An arginine on a loop of the DUF1320 domain-containing protein from Planctomycetota offers a binder both a positive charge and a stretch of backbone to pair with. Beside that loop lie helices bearing hydrophobic and acidic side chains, and together they form the site for a 126-residue nanobody. Every structure and outcome described here is computed, and none has been measured.

Target sequence: MAYVSNTDIESLLGETATIELTDDTGAGAVNAEVVTAARIGAEGEANSYFATRYRVPIDTTDEPDVAAVIRSFTLDLAIYRLHSRKPPIPEDIVRRRQEAITWLTNVASGRVRLPSVLALNDDDSSRPPGNPAGPARVMTRDSLEDI

Starting nanobody: QVQLQESGGGLVQAGGSLRLSCAASGGSLRLIPMAWFRQAPGKAREFAAGIKVIGDSTDYEDSVKGRFTISRDNAKNTMYLQMNSLKPEDTAVYYCAASDEEDFDFPGRPEYFDYWGKGTQVTVSS

This is the structural model for those sequences.
């Protein structure tokens, strides 16, 4: 299952930038094979993080909100891969890639929990242990109602 | 560690508006659920508004719904609370908070908030 399409990448970049980043031979056109390689590389990178806790590829068929979040961060990875072909990489592209990696790391560690039906073990993944180094926690409405 | 700093508090007459800001450092607001809490004199700190990563979904305490709007600007790493139609009952210290976790199976608020700003005073005169 693909998290992003080539069209998603090309629409985000715009035609001129996509040609500039992919047209190694001077054909004056988007090189679709280069776009595809960046997309597949980004999806594979994302899956390497998901695979610690989830079956890959993540099945987002009935999970539109999950699909939207995964697509957003996977696009950041794909765009970074295209820009890395033609340094220097714009500062915002570097930052977005780092944010995507941080989010993926949080999924892999269990701090971000995707729907439990997607987990490797089919059982509800236990909420990961809290981070005890943080300041004092304040309970939300749901926690307060359990008093 | 995420560090949060509120600004935009002050004195305003009833019916007026204020916009609170919460600037973050040491982490990105795009990645984590955020909220505004408030503490009126002599009362417990209470949830006012929240925003989650999943779906950019927002949640409001009933007493502020329709008057307050939470938002964030990921490029500026800043969360906002637009407060309109302010009432004397809205007088409180307002705190920006962030959660260390998000669970996509939980449709409501995160159970805990781990990072807190120092608060900003909002005073609404009658």
């Amino acid at each position: 299952m693909a998290y992003v399409s080539n069209t998603d990448i090309e629409s985000l970049l715009g035609e001129t930038a996509t040609i500039e980043l992919t047209d190694d031979t001077g054909a004056g056109a988007v090189n679709a094979e280069v776009v595809t390689a960046a997309r597949i590389g980004a999806e594979g990178e994302a899956n390497s993080y998901f695979a610690t806790r989830y079956r890959v590829p993540i099945d987002t068929t009935d999970e539109p909100d999950v699909a939207a979040v995964i697509r957003s961060f996977t696009l950041d990875l794909a765009i970074y891969r295209l820009h890395s072909r033609k340094p220097p990489i714009p500062e915002d592209i570097v930052r977005r890639r780092q944010e995507a990696i941080t989010w993926l790391t949080n999924v892999a560690s269990g701090r971000v929990r995707l729907p439990s039906v997607l987990a490797l073990n089919d059982d509800d993944s236990s909420r990961p242990p809290g981070n005890p180094a943080g300041p004092a926690r304040v309970m939300t409405r749901d926690s307060l109602e359990d008093i | 560690q995420v560090q949060l700093q509120e600004s935009g508090g002050g004195l305003v007459q009833a019916g007026g508006s204020l916009r609170l800001s919460c600037a973050a450092s040491g982490g990105s607001l795009r990645l984590i659920p955020m909220a505004w809490f408030r503490q009126a004199p002599g009362k417990a700190r209470e949830f006012a508004a929240g925003i989650k990563v999943i779906g950019d979904s927002t949640d409001y305490e009933d007493s502020v719904k329709g008057r307050f709007t939470i938002s964030r600007d990921n490029a500026k790493n800043t969360m906002y609370l637009q407060m309109n139609s302010l009432k004397p009952e809205d007088t409180a210290v307002y705190y920006c908070a962030a959660s260390d976790e998000e669970d996509f199976d939980f449709p409501g608020r995160p159970e805990y908030f781990d990072y807190w700003g120092k608060g900003t005073q909002v005073t609404v005169s009658s």

Numbering is sequential along each chain and follows no antibody scheme.

The starting design is the first baseline. In its CDR1, Ser28 hydrogen-bonds to target Glu99, and Leu31 rests against target Phe73, Glu99 and Thr102. Binder Arg30 forms salt bridges with target Asp76 and Glu99, hydrogen-bonds to Ser72 and lies against Phe73. In CDR3, Glu102 and Phe104 pair backbone to backbone with the loop carrying that arginine, target Arg113. The Phe104 ring sits among target Val66, Val69, Val112, Leu114 and Pro115.

The first variant has tyrosine in place of Gly55, tryptophan in place of Asp100, arginine in place of Glu101 and tyrosine in place of Asp103. It underperforms badly in silico, with no reliable pose. Gly55 has no stable contact in the baseline, but the CDR3 acids form salt bridges: Asp100 with target Arg111, Glu101 with Arg127 and Arg137, and Asp103 with Arg113. Removing them together probably leaves the loop poorly matched to this basic surface.

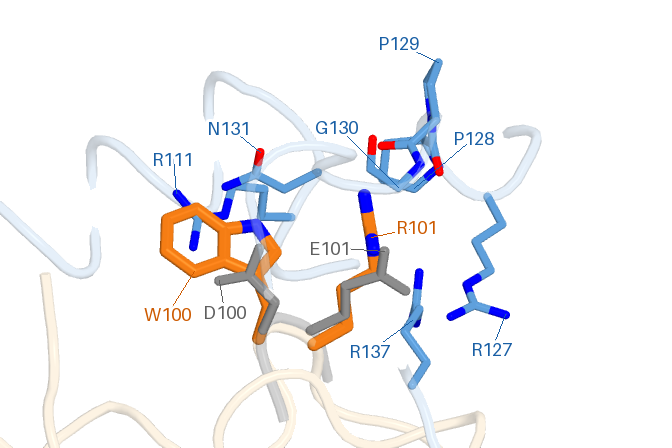
Arginine in place of Glu101 and tryptophan in place of Asp100, overlaid on the baseline pose near target Arg111, Arg127 and Arg137, with old side chains gray, new ones orange and target residues blue. Here and below, any dashes link polar atoms that lie close in one sampled model; the discussion ignores those that don't recur across predictions.

Tyrosine in place of Asp103, lysine in place of Phe104, tryptophan in place of Asp105 and tyrosine in place of Arg109 are together predicted to be very damaging. No dependable complex emerges. Lysine would bring a charge into the hydrophobic patch, while the aspartate edits give up the salt bridge to target Arg113 and hydrogen bonds to target Ser116. Any of these could contribute.

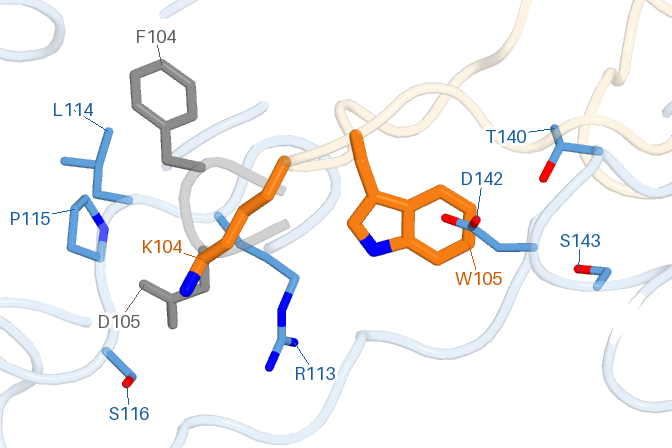
Lysine in place of Phe104 and tryptophan in place of Asp105, overlaid on the baseline pose by target Leu114, Pro115 and Ser116.

With alanine in place of Arg30, lysine in place of Glu101, serine in place of Phe104 and lysine in place of Arg109, the nanobody heavily underperforms in silico. Its placement is uncertain. Alanine cannot bridge the target's acids and serine covers little of the hydrophobic patch, so CDR1 and CDR3 may both lose their hold.

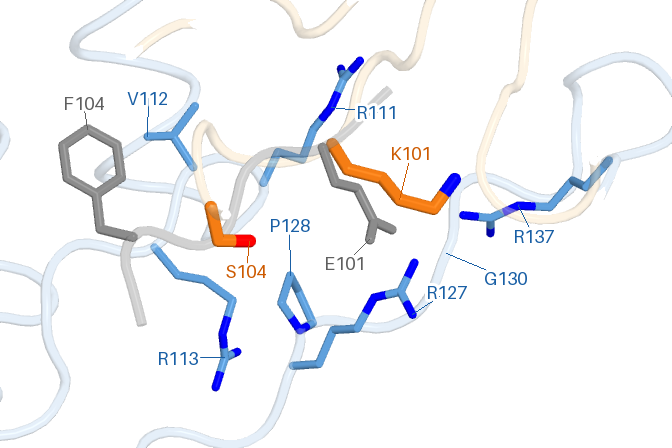
Serine in place of Phe104 and lysine in place of Glu101, overlaid on the baseline pose near target Val112, Arg113 and Arg127.

Another variant has phenylalanine in place of Arg30 and glutamine in place of Asp100. The pair is predicted to be severely damaging and yields no trustworthy pose. A ring might still lie against target Phe73, but it cannot replace the salt bridges to Asp76 and Glu99. Neutral glutamine likewise gives up the charge pairing with target Arg111.

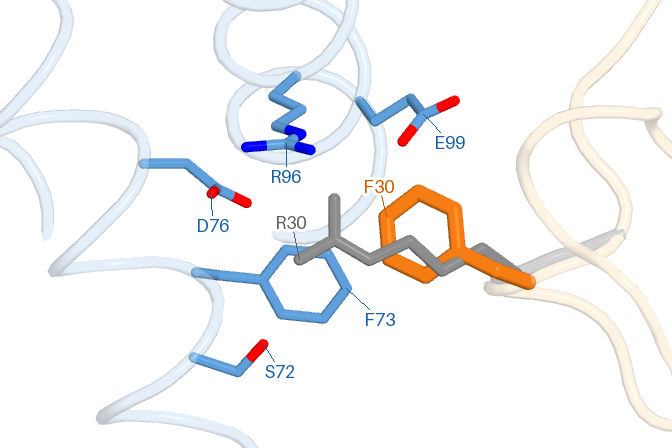
Phenylalanine in place of Arg30, overlaid on the baseline pose among target Phe73, Asp76 and Glu99.

Arginine in place of Ser28, tyrosine in place of Asp100 and methionine in place of Asp105 give a variant that underperforms by a wide margin in silico. It cannot be placed with confidence. The original residues make polar contacts with target Glu99, Arg111 and Ser116, respectively, and the bulkier replacements may be unable to reproduce them.

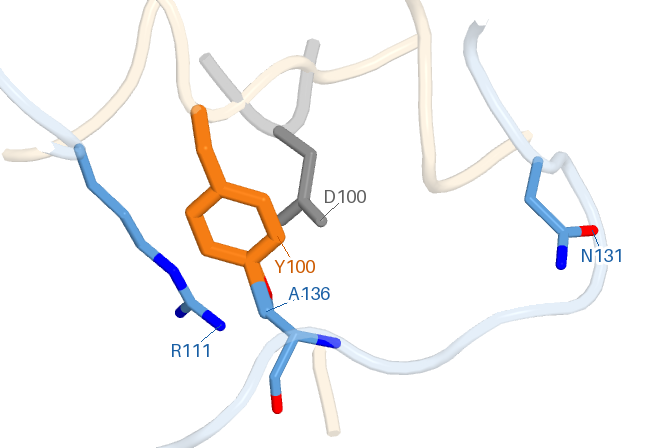
Tyrosine in place of Asp100, with target Arg111, Asn131 and Ala136.

Valine in place of Phe104, combined with arginine in place of Tyr112, is predicted to be highly damaging. The pose is again unresolved. Valine is hydrophobic but probably too short to span the patch, and the new arginine would face target Arg137, where the tyrosine rests in the baseline.

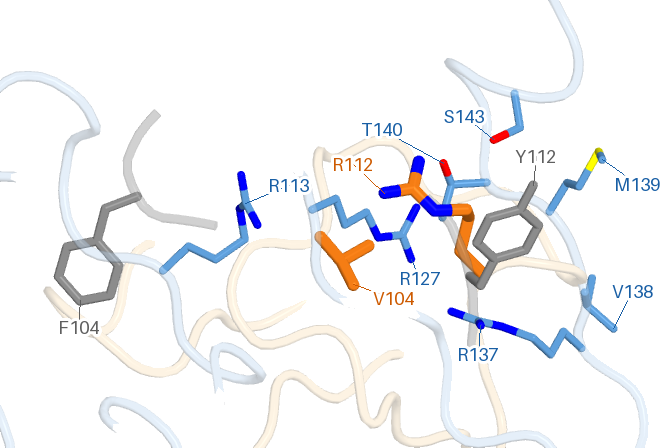
Valine in place of Phe104 and arginine in place of Tyr112, overlaid on the baseline pose near target Arg113 and Arg137.

A variant with tyrosine in place of Leu31, aspartate in place of Glu102, tryptophan in place of Phe104 and glutamine in place of Pro110 underperforms sharply in silico. It finds no convincing pose. Larger rings at binder positions 31 and 104 may crowd their hydrophobic surroundings, although the other edits cannot be ruled out.

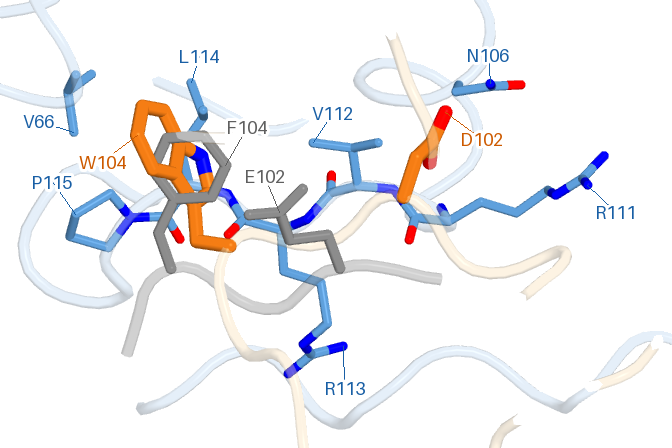
Tryptophan in place of Phe104 and aspartate in place of Glu102, overlaid on the baseline pose along target Arg111 to Pro115.

Tyrosine in place of Arg30, threonine in place of Leu31, proline in place of Phe104 and threonine in place of Asp105 are predicted to be very damaging as a set. No reliable arrangement results. CDR1 loses a charge and some hydrophobic bulk, and proline lacks the backbone NH that could help pair with target Arg113.

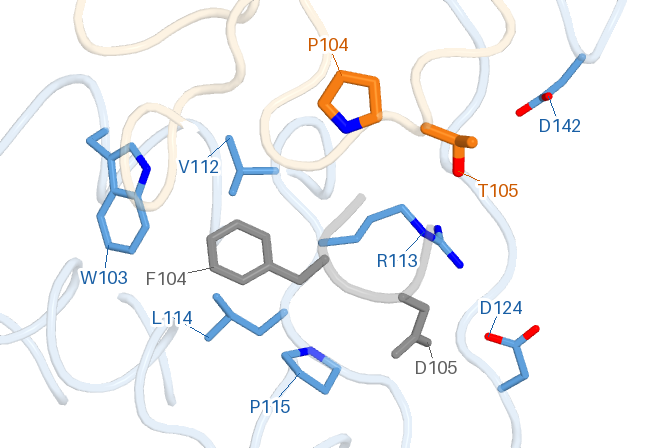
Proline in place of Phe104 and threonine in place of Asp105, overlaid on the baseline pose beside target Arg113, Leu114 and Pro115.

With tyrosine in place of Ile32, threonine in place of Arg109 and lysine in place of Tyr115, the design outperforms the baseline in silico. None of these positions holds a lasting contact before or after, so any effect is probably indirect. The pose shifts: binder Ile54 now meets target Val66, and binder Phe104 trades target Val69 for Glu63. This variant becomes the baseline.

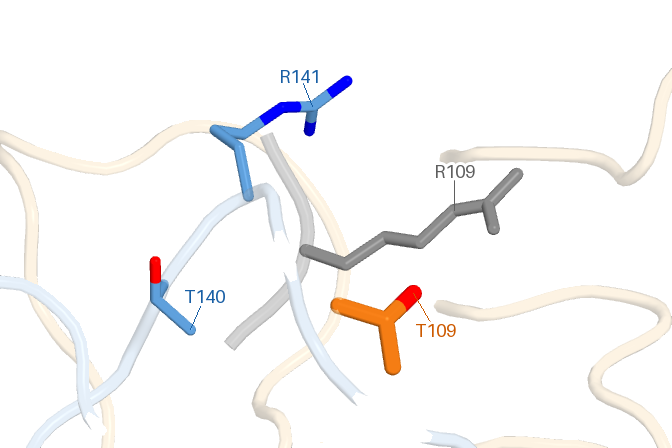
Threonine in place of Arg109, with target Thr140 and Arg141.

Threonine in place of Ser57 and phenylalanine in place of Gly108 are jointly predicted to be advantageous. Thr57 only grazes target Asp65 and Phe108 makes no stable contact, but the nanobody shifts again. Binder Gly55 gains a backbone hydrogen bond with target Asp65, binder Val53 reaches target Phe73, and binder Leu31 reaches target Trp103. In exchange, Phe104 leaves target Glu63, and binder Asp105 loses target Pro115 and the Ser116 backbone. Closer engagement of CDR2 may explain the gain, and both edits join the baseline.

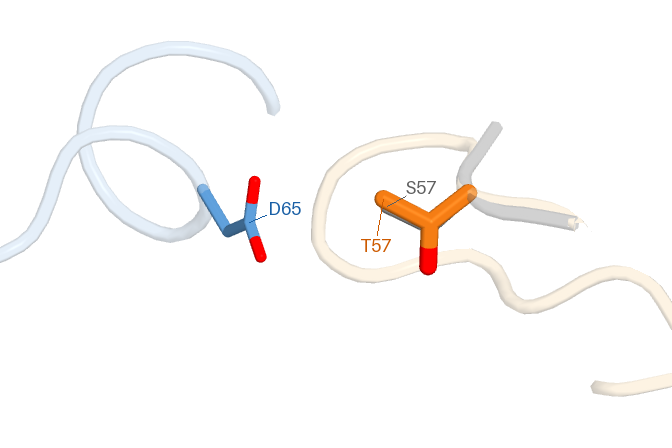
Threonine in place of Ser57 beside target Asp65, with the old binder overlaid on the new pose.

The next variant has glycine in place of Asp56, arginine in place of Glu101, arginine in place of Pro107 and asparagine in place of Tyr112. It outperforms the baseline in silico. The contacts do not explain why. Glu101, which by now lies against target Arg111 and forms a salt bridge with Arg113, gives way to a positive charge close to Arg111. The other positions have no persistent contact before or after, and the pose shifts. The whole set is carried forward.

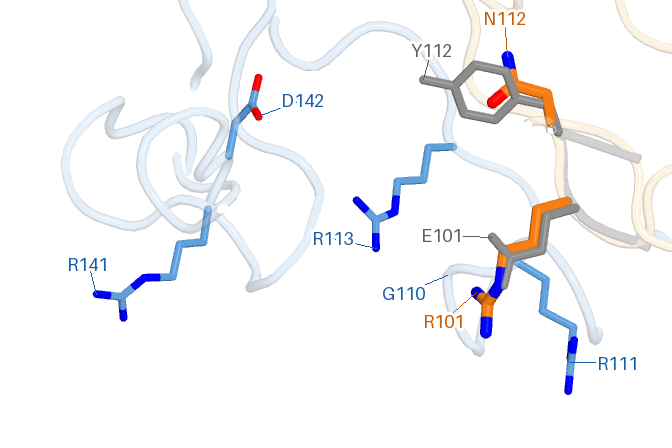
Arginine in place of Glu101 and asparagine in place of Tyr112, with target Arg111, Arg113 and Arg141.

Methionine in place of Ile54 with asparagine in place of Thr57 is predicted to be damaging. Asn57 gains a hydrogen bond to target Asp65, but Met54 contacts target Val69, whereas isoleucine rests on Asp65 and Val66. The fit of the branched side chain may be worth more than the new bond. The baseline stands.

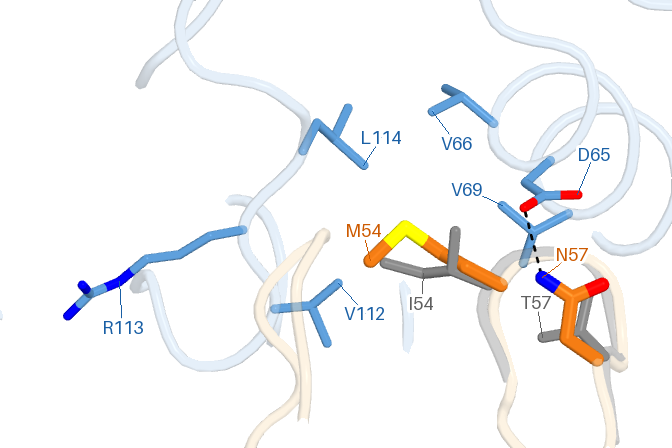
Methionine in place of Ile54 and asparagine in place of Thr57, near target Asp65, Val66 and Val69.

Given asparagine in place of Ser28 and aspartate in place of Phe104, the nanobody greatly underperforms in silico. Asn28 keeps the serine's contacts with target Glu99. Asp104 still touches target Pro115 but loses Leu114 and the backbone bond to Arg113, and the shifted pose also breaks the bond between binder Gly55 and target Asp65. Loss of the ring is the likelier cause, and neither edit is kept.

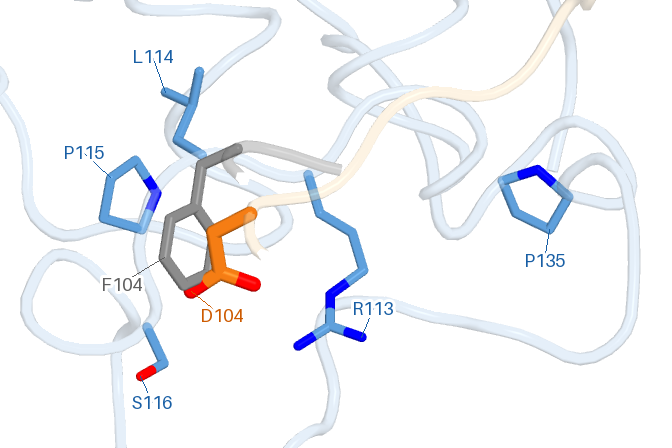
Aspartate in place of Phe104, beside target Arg113, Leu114 and Pro115.

Threonine in place of Ser28, asparagine in place of Asp100, phenylalanine in place of Glu102 and serine in place of Asp103 are predicted to be damaging in combination. The nanobody adopts a different pose. Asn100 and Phe102 both bond to the backbone of target Arg113, and Phe102 nestles against target Val69, Trp103 and Val112. However, Thr28 lacks the hydrogen bond to target Glu99, and Ser103 touches target Pro115 instead of forming a salt bridge with Arg113. The new packing apparently does not repay these losses, so the baseline is unchanged.

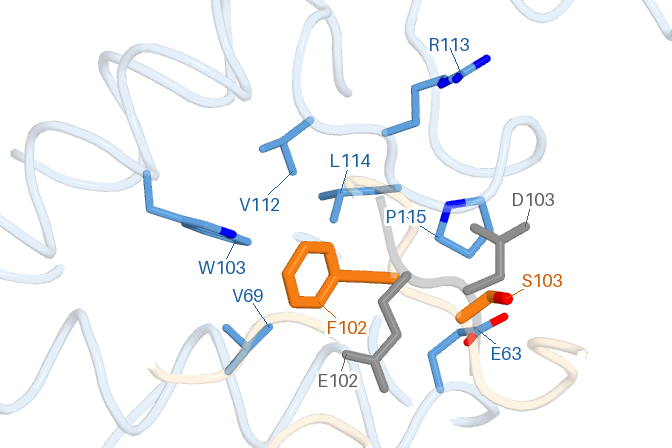
Phenylalanine in place of Glu102 and serine in place of Asp103 near target Val69, Trp103 and Arg113, with the old binder overlaid on the new pose.

A variant carrying leucine in place of Ile54, arginine in place of Gly55, proline in place of Asp100 and valine in place of Glu102 underperforms drastically in silico. It has no credible pose. A large side chain at position 55 may obstruct the close backbone approach to target Asp65, while proline and valine could distort CDR3 where it pairs with target Arg111 and Arg113.

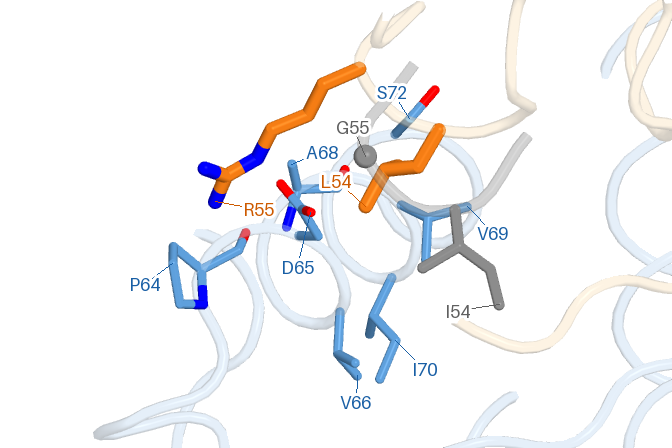
Leucine in place of Ile54 and arginine in place of Gly55, overlaid on the baseline pose near target Asp65, Val66 and Val69.

The best design overall is the standing baseline, which carries Tyr32, Gly56, Thr57, Arg101, Arg107, Phe108, Thr109, Asn112 and Lys115. It far outperforms the starting nanobody in silico, and its interface is predicted with confidence.

Final nanobody: QVQLQESGGGLVQAGGSLRLSCAASGGSLRLYPMAWFRQAPGKAREFAAGIKVIGGTTDYEDSVKGRFTISRDNAKNTMYLQMNSLKPEDTAVYYCAASDREDFDFRFTPENFDKWGKGTQVTVSS

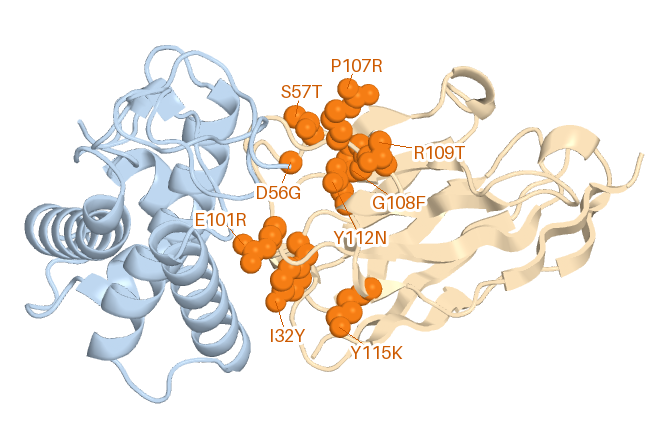
The final complex, with the target pale blue, the binder pale orange and the side chains that differ from the start as orange spheres.

The predictions favor a binder that engages this target with all three CDRs, though no variant isolates a single edit. CDR1 does best with a small hydrogen-bonding residue at 28 for target Glu99, arginine at 30 for target Asp76 and Glu99, and leucine at 31 against target Phe73. In CDR2, the preferred residues are valine at 53 by target Phe73, isoleucine at 54 on target Val66, and glycine at 55 against the backbone of target Asp65. In CDR3, the models favor Glu102 and Phe104 pairing with the target's loop backbone, an acid at 103 for target Arg113, and the Phe104 ring on target Leu114 and Pro115.

The predictions argue against replacing binder Arg30 or Phe104, stripping several CDR3 acids at once, or trading established contacts for new ones. Position 101 need not stay acidic, and the computed gains come mostly with edits at positions that have little direct contact, leaving the central side chains in place.